User: The target is NACHT-NTPase and P-loop NTPases N-terminal domain-containing protein.

Target sequence: MVDIATIIAAIGAATSAIELFDKMADQIERFITKRPTPDVPKEHRLKIEKSDADIVASSHGQVVQRITAQDLVNLPPSQLQHIKVLEQSMENHYAVWSQVYPQLALMDSPVQKARVEQQLRGIVVGMKGDLEGILSFLESCGIHLDDHYMHIRHLVGQQ

Starting minibinder: SEEKKEKKRKSAEELAEQGLKALKKGGNNVQLAQNQILLAILIAPDVPKEKLEEMYEKGKEVIKDPEFKKQLEEAYEELKKEYEEEKKKQ

Computed backbone of the complex, before any changes:
């Protein structure tokens, strides 16, 4: 049996993980491609966020989907707990990425830079797993992911 | 440039402290913790030799993945050589 507080916590974890990844997305894209990528304008991006006990998806500033915590009472408790684990993992990856990625511009040694880049690629691979699990959760809740999230899946899958 | 080196040294000291905290804390994300320990050593070439050795010894005790342990040993030995080479220049 799954209570509403557990569902609300999972929604918060999922949306927080997405927000953390979005903060790194441009940096990760530059790191992988070595150039800015033309992408979908931010006003076209589906914005997924928590609103009280709801998951709210918005496009162009208008709500296009709303899923309530009550709609999710039949989800497996293990899935809800897993989302919290994934969010914590994304927080941990975000902390390390934020500390290290800016240092690449400060490095003069090509050999040391390549070694740091190797470890950063491992971090992106770890985030791929977190993100895929979060996006799959959102889909199981009924959220229709847009081209922005499909681009993100493709981007991290290249690692 | 001296400003560029100062920023790298400061960031390396912060990452080294964070790496030590990650080793002591442990956690449920073992792969990331191992990445972080290795990164702390790789980006901290200016830490004192004694602190580098402390990080290395603690890393050896915590890291269980043989590939990460090998990379830790290689990074540590390379930094030791760089330290000895810089000492000869002085």

Model: All structures and binding outcomes here are predicted rather than measured.

User: Binder N35 hydrogen-bonds to target Q119. Could N35Q boost binding?

Model: Yes, it is predicted to boost binding, and this mutant becomes the current lead. Q35 bonds to both the side chain and backbone of target Q119, probably thanks to its longer reach. Binder Q18 also gains a hydrogen bond to target Q99.

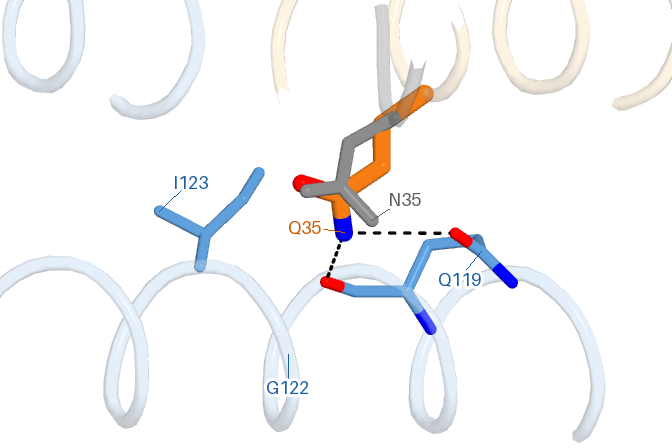
N35Q beside target Q119, G122 and I123, with the old side chain gray, the new one orange and target residues blue. Throughout, dashed lines are the polar contacts of just the one model drawn; the text follows the consensus of the predictions, so the two can differ.

User: Binder L15 rests against target Q99 and V100. Does L15F help or hurt?

Model: It is predicted to help and is kept. The larger ring also reaches target V96, which may outweigh binder K4 and K8 losing target L106.

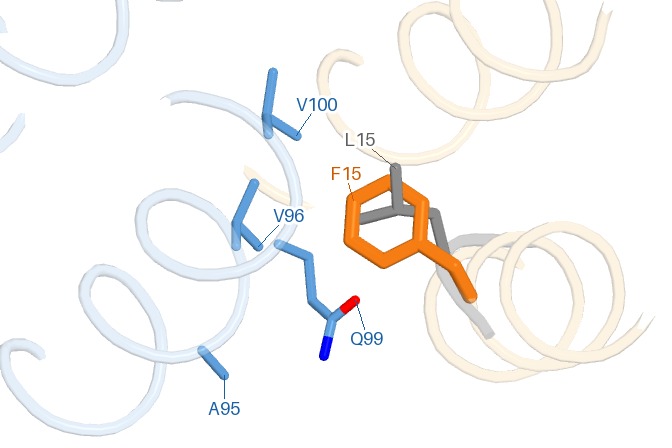
L15F with target A95, V96, Q99 and V100.

User: Binder K8 grazes target Q103. Summarise the binding consequence of K8A.

Model: Predicted binding is unaltered, so the current lead stays. A8 makes no lasting contact, and the lysine apparently contributes little here.

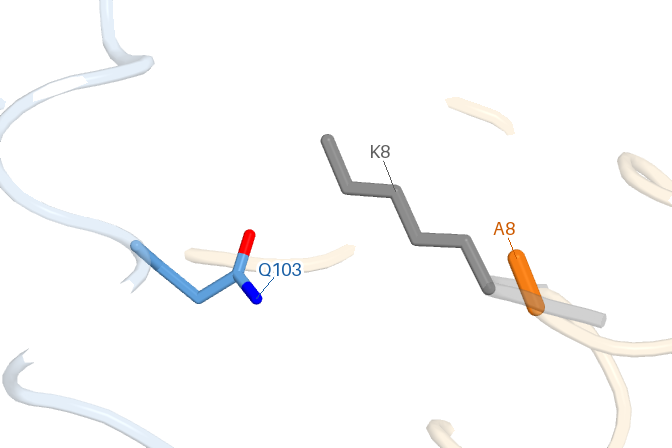
K8A with target Q103.

User: Binder E74 forms a salt bridge with target R115. Does E74D bind more tightly than the current lead?

Model: No, modelled binding is essentially unchanged, and E74 stays. The shorter aspartate hardly reaches target R115, suggesting that the bridge is dispensable.

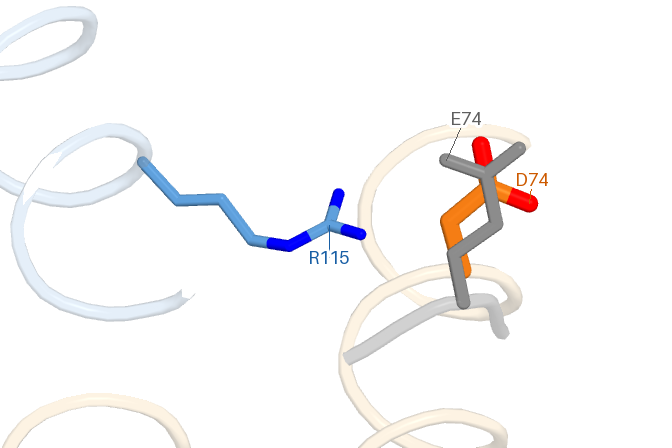
E74D with target R115.

User: Binder F68, in helix 4, brushes target Q119. Could F68S boost binding?

Model: No, it is predicted to weaken binding. S68 has no stable target contact. Binder L42 gains a backbone hydrogen bond to target Q112, but binder Q35 loses its bond to the target backbone and binder E74 its salt bridge. The ring may brace the binder's helices.

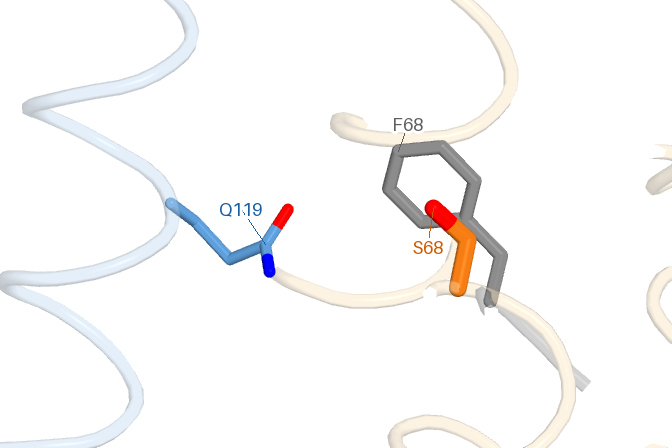
F68S with target Q119.

User: Binder F15 contacts target V96, Q99 and V100; binder L32, target N92, H93, V96 and I123; and binder L39, target V100, V116 and Q119. Does combining F15T, L32W and L39I help or hurt?

Model: It hurts badly in the prediction, and no reliable pose emerges. Tryptophan may crowd its site while the branched threonine and isoleucine disturb helical packing, but their effects cannot be separated.

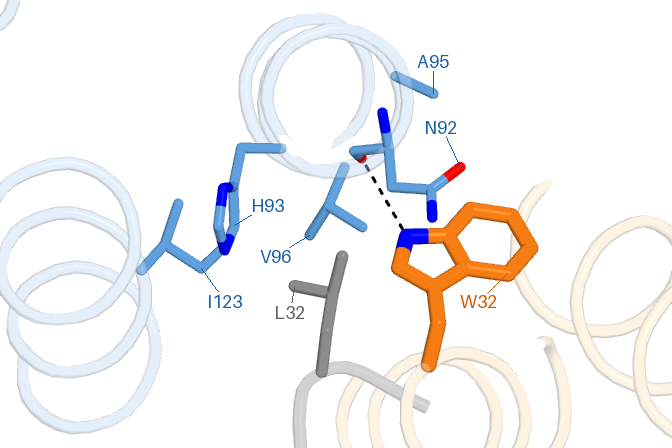
L32W with target N92, H93, A95, V96 and I123.

User: Binder S11 skims target Q99, binder F15 covers target V96, Q99 and V100, and the binder's loop residue P45 has no regular partner. Summarise the effect of S11V, F15L and P45K.

Model: Predicted binding is enhanced, making this the current lead. V11 packs against target Q99, which binder E14 now hydrogen-bonds, and K45 approaches target D108. The restored L15 gives up target V96, and binder E74 loses its bridge. The gains around target Q99 may compensate, though no mutation earns individual credit.

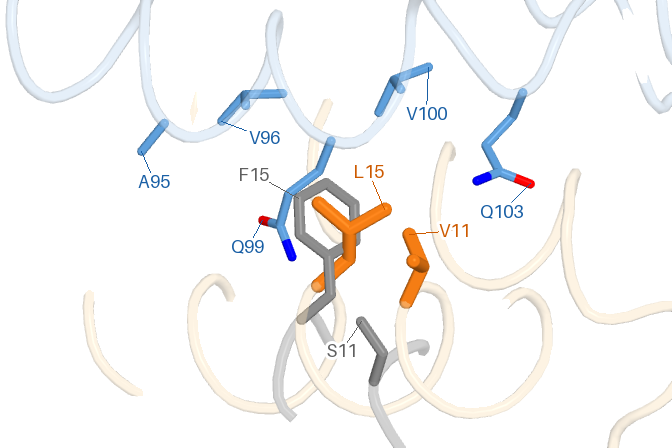
F15L and S11V with target A95, V96, Q99, V100 and Q103.

User: Binder K4 meets target L106, binder L39 sits against target V100, V116 and Q119, and binder I43 grazes target Q103, M107 and V116. Does the K4A, L39E, I43V mutant bind more tightly?

Model: No, predicted binding is far weaker, with no dependable pose. Burying glutamate's charge among the target's valines is a plausible cause, though the other mutations may contribute.

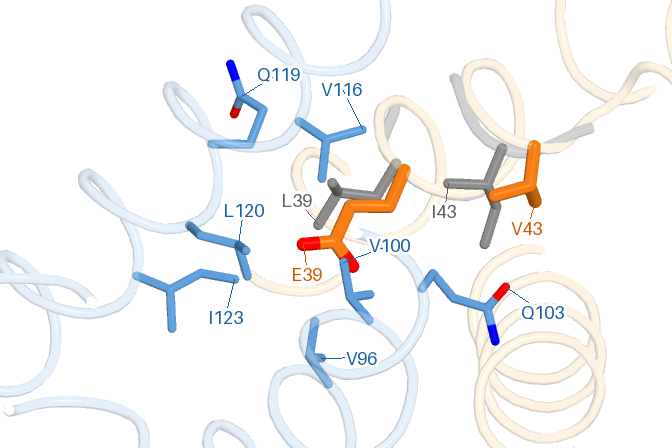
L39E and I43V laid onto the earlier design's pose, with target V96, V100, Q103, V116, Q119, L120 and I123.

User: Binder L42 lies against target R115 and V116, while binder A75 brushes target Q112 and R115. Could L42Q with A75L boost binding?

Model: No, modelled binding drops sharply. Q42 keeps target R115 and makes a backbone hydrogen bond to Q112 but loses V116, while L75 only skims target R115. Binder N29 gains packing on target S89, and binder Q35 loses its bond to the target backbone. Lost hydrophobic contact may be the main cost.

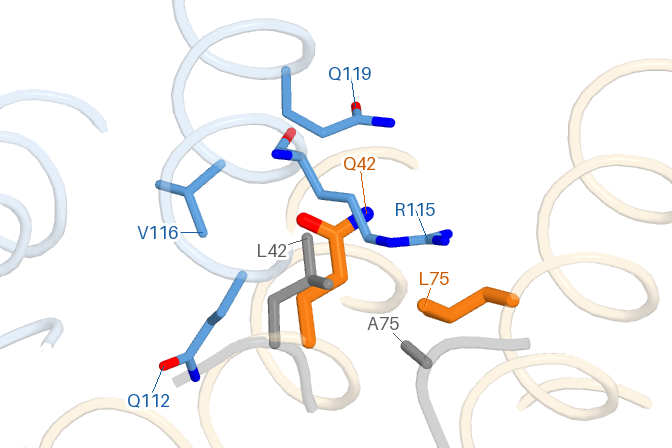
L42Q and A75L with target Q112, R115, V116 and Q119.

User: Binder N29 hydrogen-bonds to target N92, and binder L32 nestles among target N92, H93, V96 and I123. Does N29R with L32P help or hurt?

Model: It is predicted to hurt greatly. R29 merely grazes target Q88 and N92, and P32 hardly reaches target N92. New packing by binder Q35, I43 and K45 does not compensate. Proline probably vacates leucine's site and may distort helix 2.

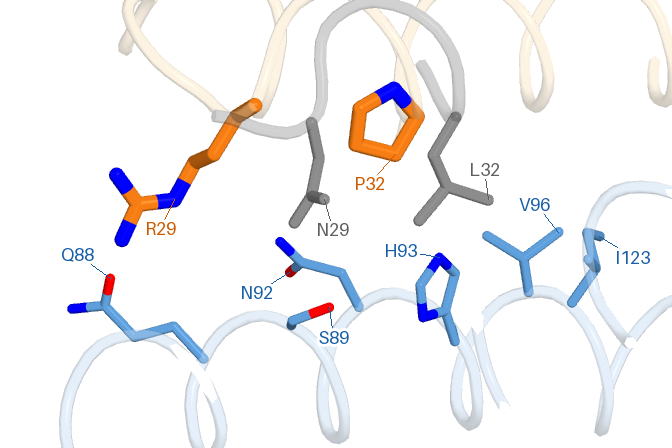
L32P and N29R with target Q88, S89, N92, H93, V96 and I123.

User: Binder V11 contacts target Q99; binder L38, target Q119; and binder L42, target R115 and V116. Summarise the effect of V11K, L38H and L42E.

Model: Predicted binding is greatly reduced, and the pose is uncertain. Making these positions polar or charged together probably strips away hydrophobic packing.

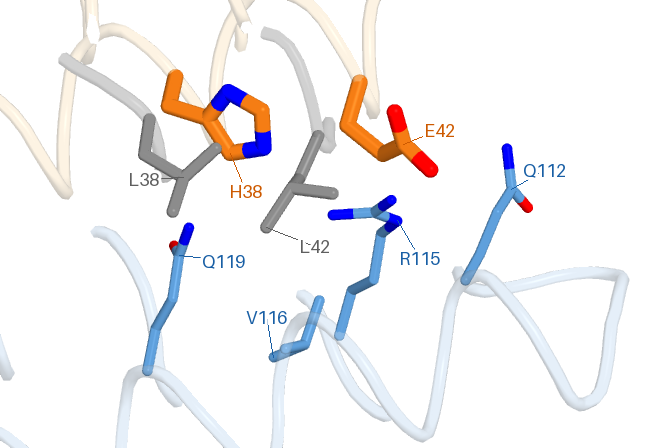
L42E and L38H with target Q112, R115, V116 and Q119.

User: Binder L15 touches target Q99 and V100, and binder Q36 leans on target V96. Does L15I with Q36M bind more tightly than the current lead?

Model: No, computed binding is much weaker, although both positions keep their partners. Binder L32 loses target V96, binder Q18 replaces E14 in bonding to target Q99, and binder E78 gains a salt bridge to target R115. These shifts do not readily explain so large a drop.

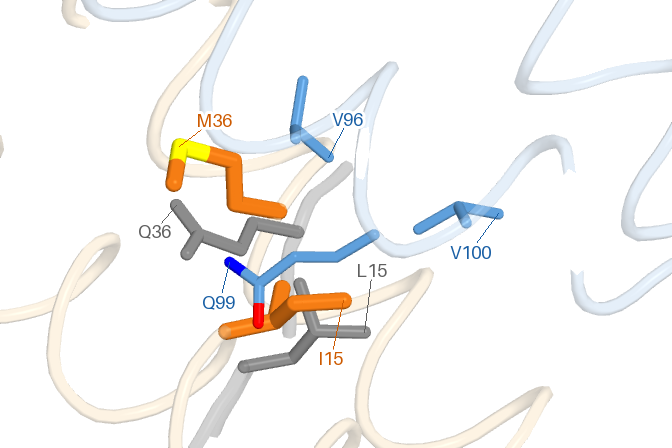
L15I and Q36M with target V96, Q99 and V100.

User: Binder K8 and V11 contact target L106 and Q99 respectively, and binder Q35 hydrogen-bonds to target Q119. Could K8S, V11L and Q35F boost binding?

Model: No, binding is expected to fall steeply, leaving no trustworthy pose. Phenylalanine cannot make glutamine's side-chain hydrogen bonds, which may account for part of the loss.

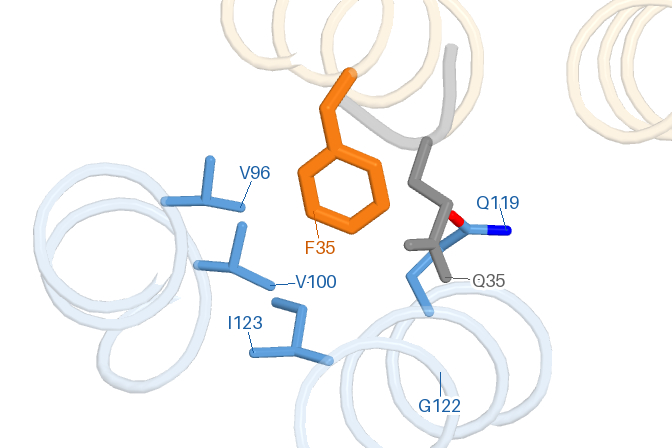
Q35F with target V96, V100, Q119, G122 and I123.

User: Binder L39 packs against target V100, V116 and Q119, while binder I43 skims target Q103, M107 and V116. Does L39F with I43E help or hurt?

Model: It is expected to hurt severely, and the binder's placement is unresolved. The ring may be too bulky, and glutamate may suit this largely nonpolar patch poorly.

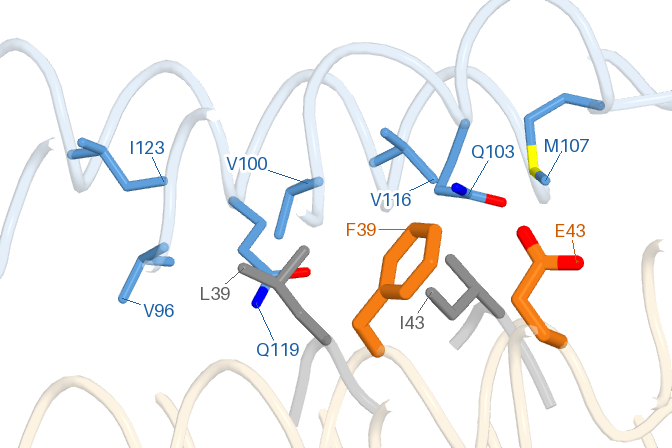
L39F and I43E with target V96, V100, Q103, M107, V116, Q119 and I123.

User: Binder Q36 rests on target V96. Summarise the consequence of Q36F.

Model: Predicted binding is much reduced. Without a credible pose the cause is unclear, but a rigid ring may not fit against the target helix.

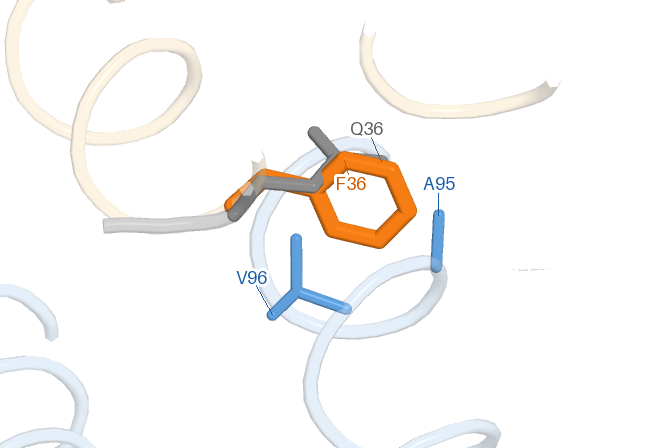
Q36F with target A95 and V96.

User: Binder K4 contacts target L106, and binder I43 lightly touches target Q103, M107 and V116. Does K4E with I43L bind more tightly?

Model: Yes, it is predicted to bind more tightly and becomes the current lead. E4 only brushes target L106, while L43 settles against target V100, Q103 and M107. Leucine's shape probably fits this patch better, though neither mutation is tested alone.

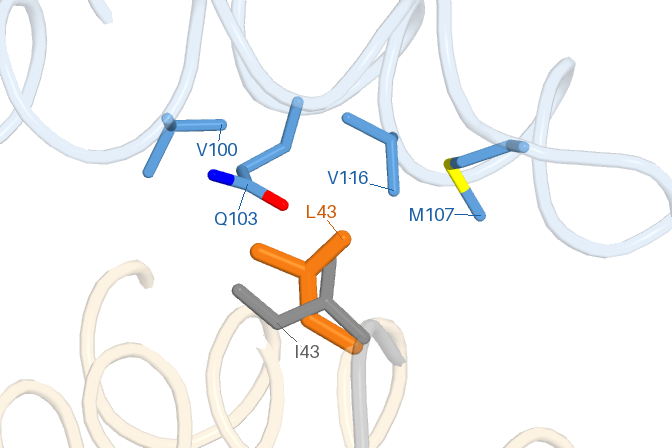
I43L with target V100, Q103, M107 and V116.

User: Binder L38 lies against target Q119. Could L38R boost binding?

Model: No, it is predicted to weaken binding greatly. R38 still contacts target Q119, but binder Q35 and Q71 lose their hydrogen bonds to it. The long, charged side chain seems to disrupt that network.

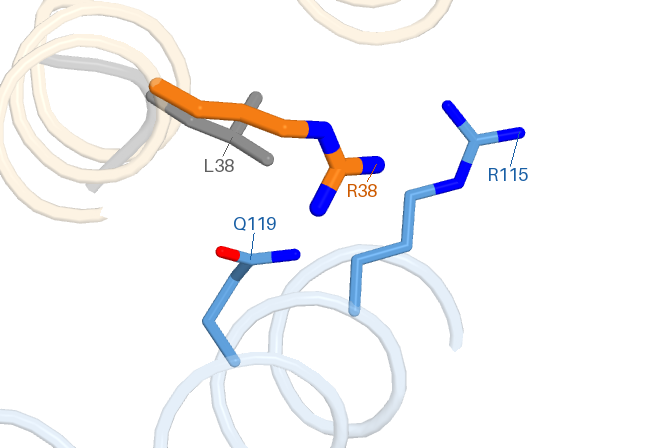
L38R with target R115 and Q119.

User: Which design is best overall?

Model: The current lead, carrying K4E, S11V, N35Q, I43L and P45K. It has a confidently modelled interface and is predicted to bind far better than the starting design.

Final sequence: SEEEKEKKRKVAEELAEQGLKALKKGGNNVQLAQQQILLAILLAKDVPKEKLEEMYEKGKEVIKDPEFKKQLEEAYEELKKEYEEEKKKQ

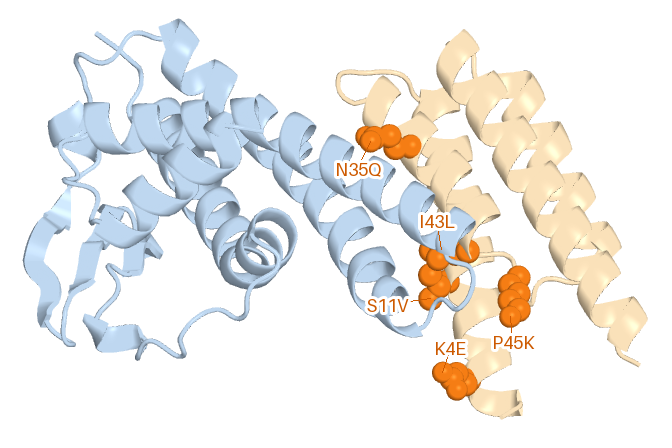
The final complex, with the target pale blue, the binder pale orange and side chains that differ from the start as orange spheres.

User: What does this target want from a binder?

Model: The predictions favor leucines along binder helix 2, at 32, 39, 42 and 43, covering target V96, V100, M107, V116 and I123. They also favor binder Q35 and Q71 hydrogen-bonding to target Q119, with binder L38 alongside and binder Q36 against target V96. On helix 1, leucine or phenylalanine at binder position 15 covers target Q99 and V100, and binder F68 seems to provide structural support.

The edges look more tolerant, as K8A and E74D suggest. There, the final model has binder N29 bonding to target S89 and N92, and binder K45 pairing with target D108.

The predictions disfavor phenylalanine at binder position 36, arginine at 38 and serine at 68. Combined mutants also argue, less directly, against aromatic rings at 32, 35 or 39, proline at 32, polar or charged replacements at 39, 42 or 43, and pairing L15I with Q36M.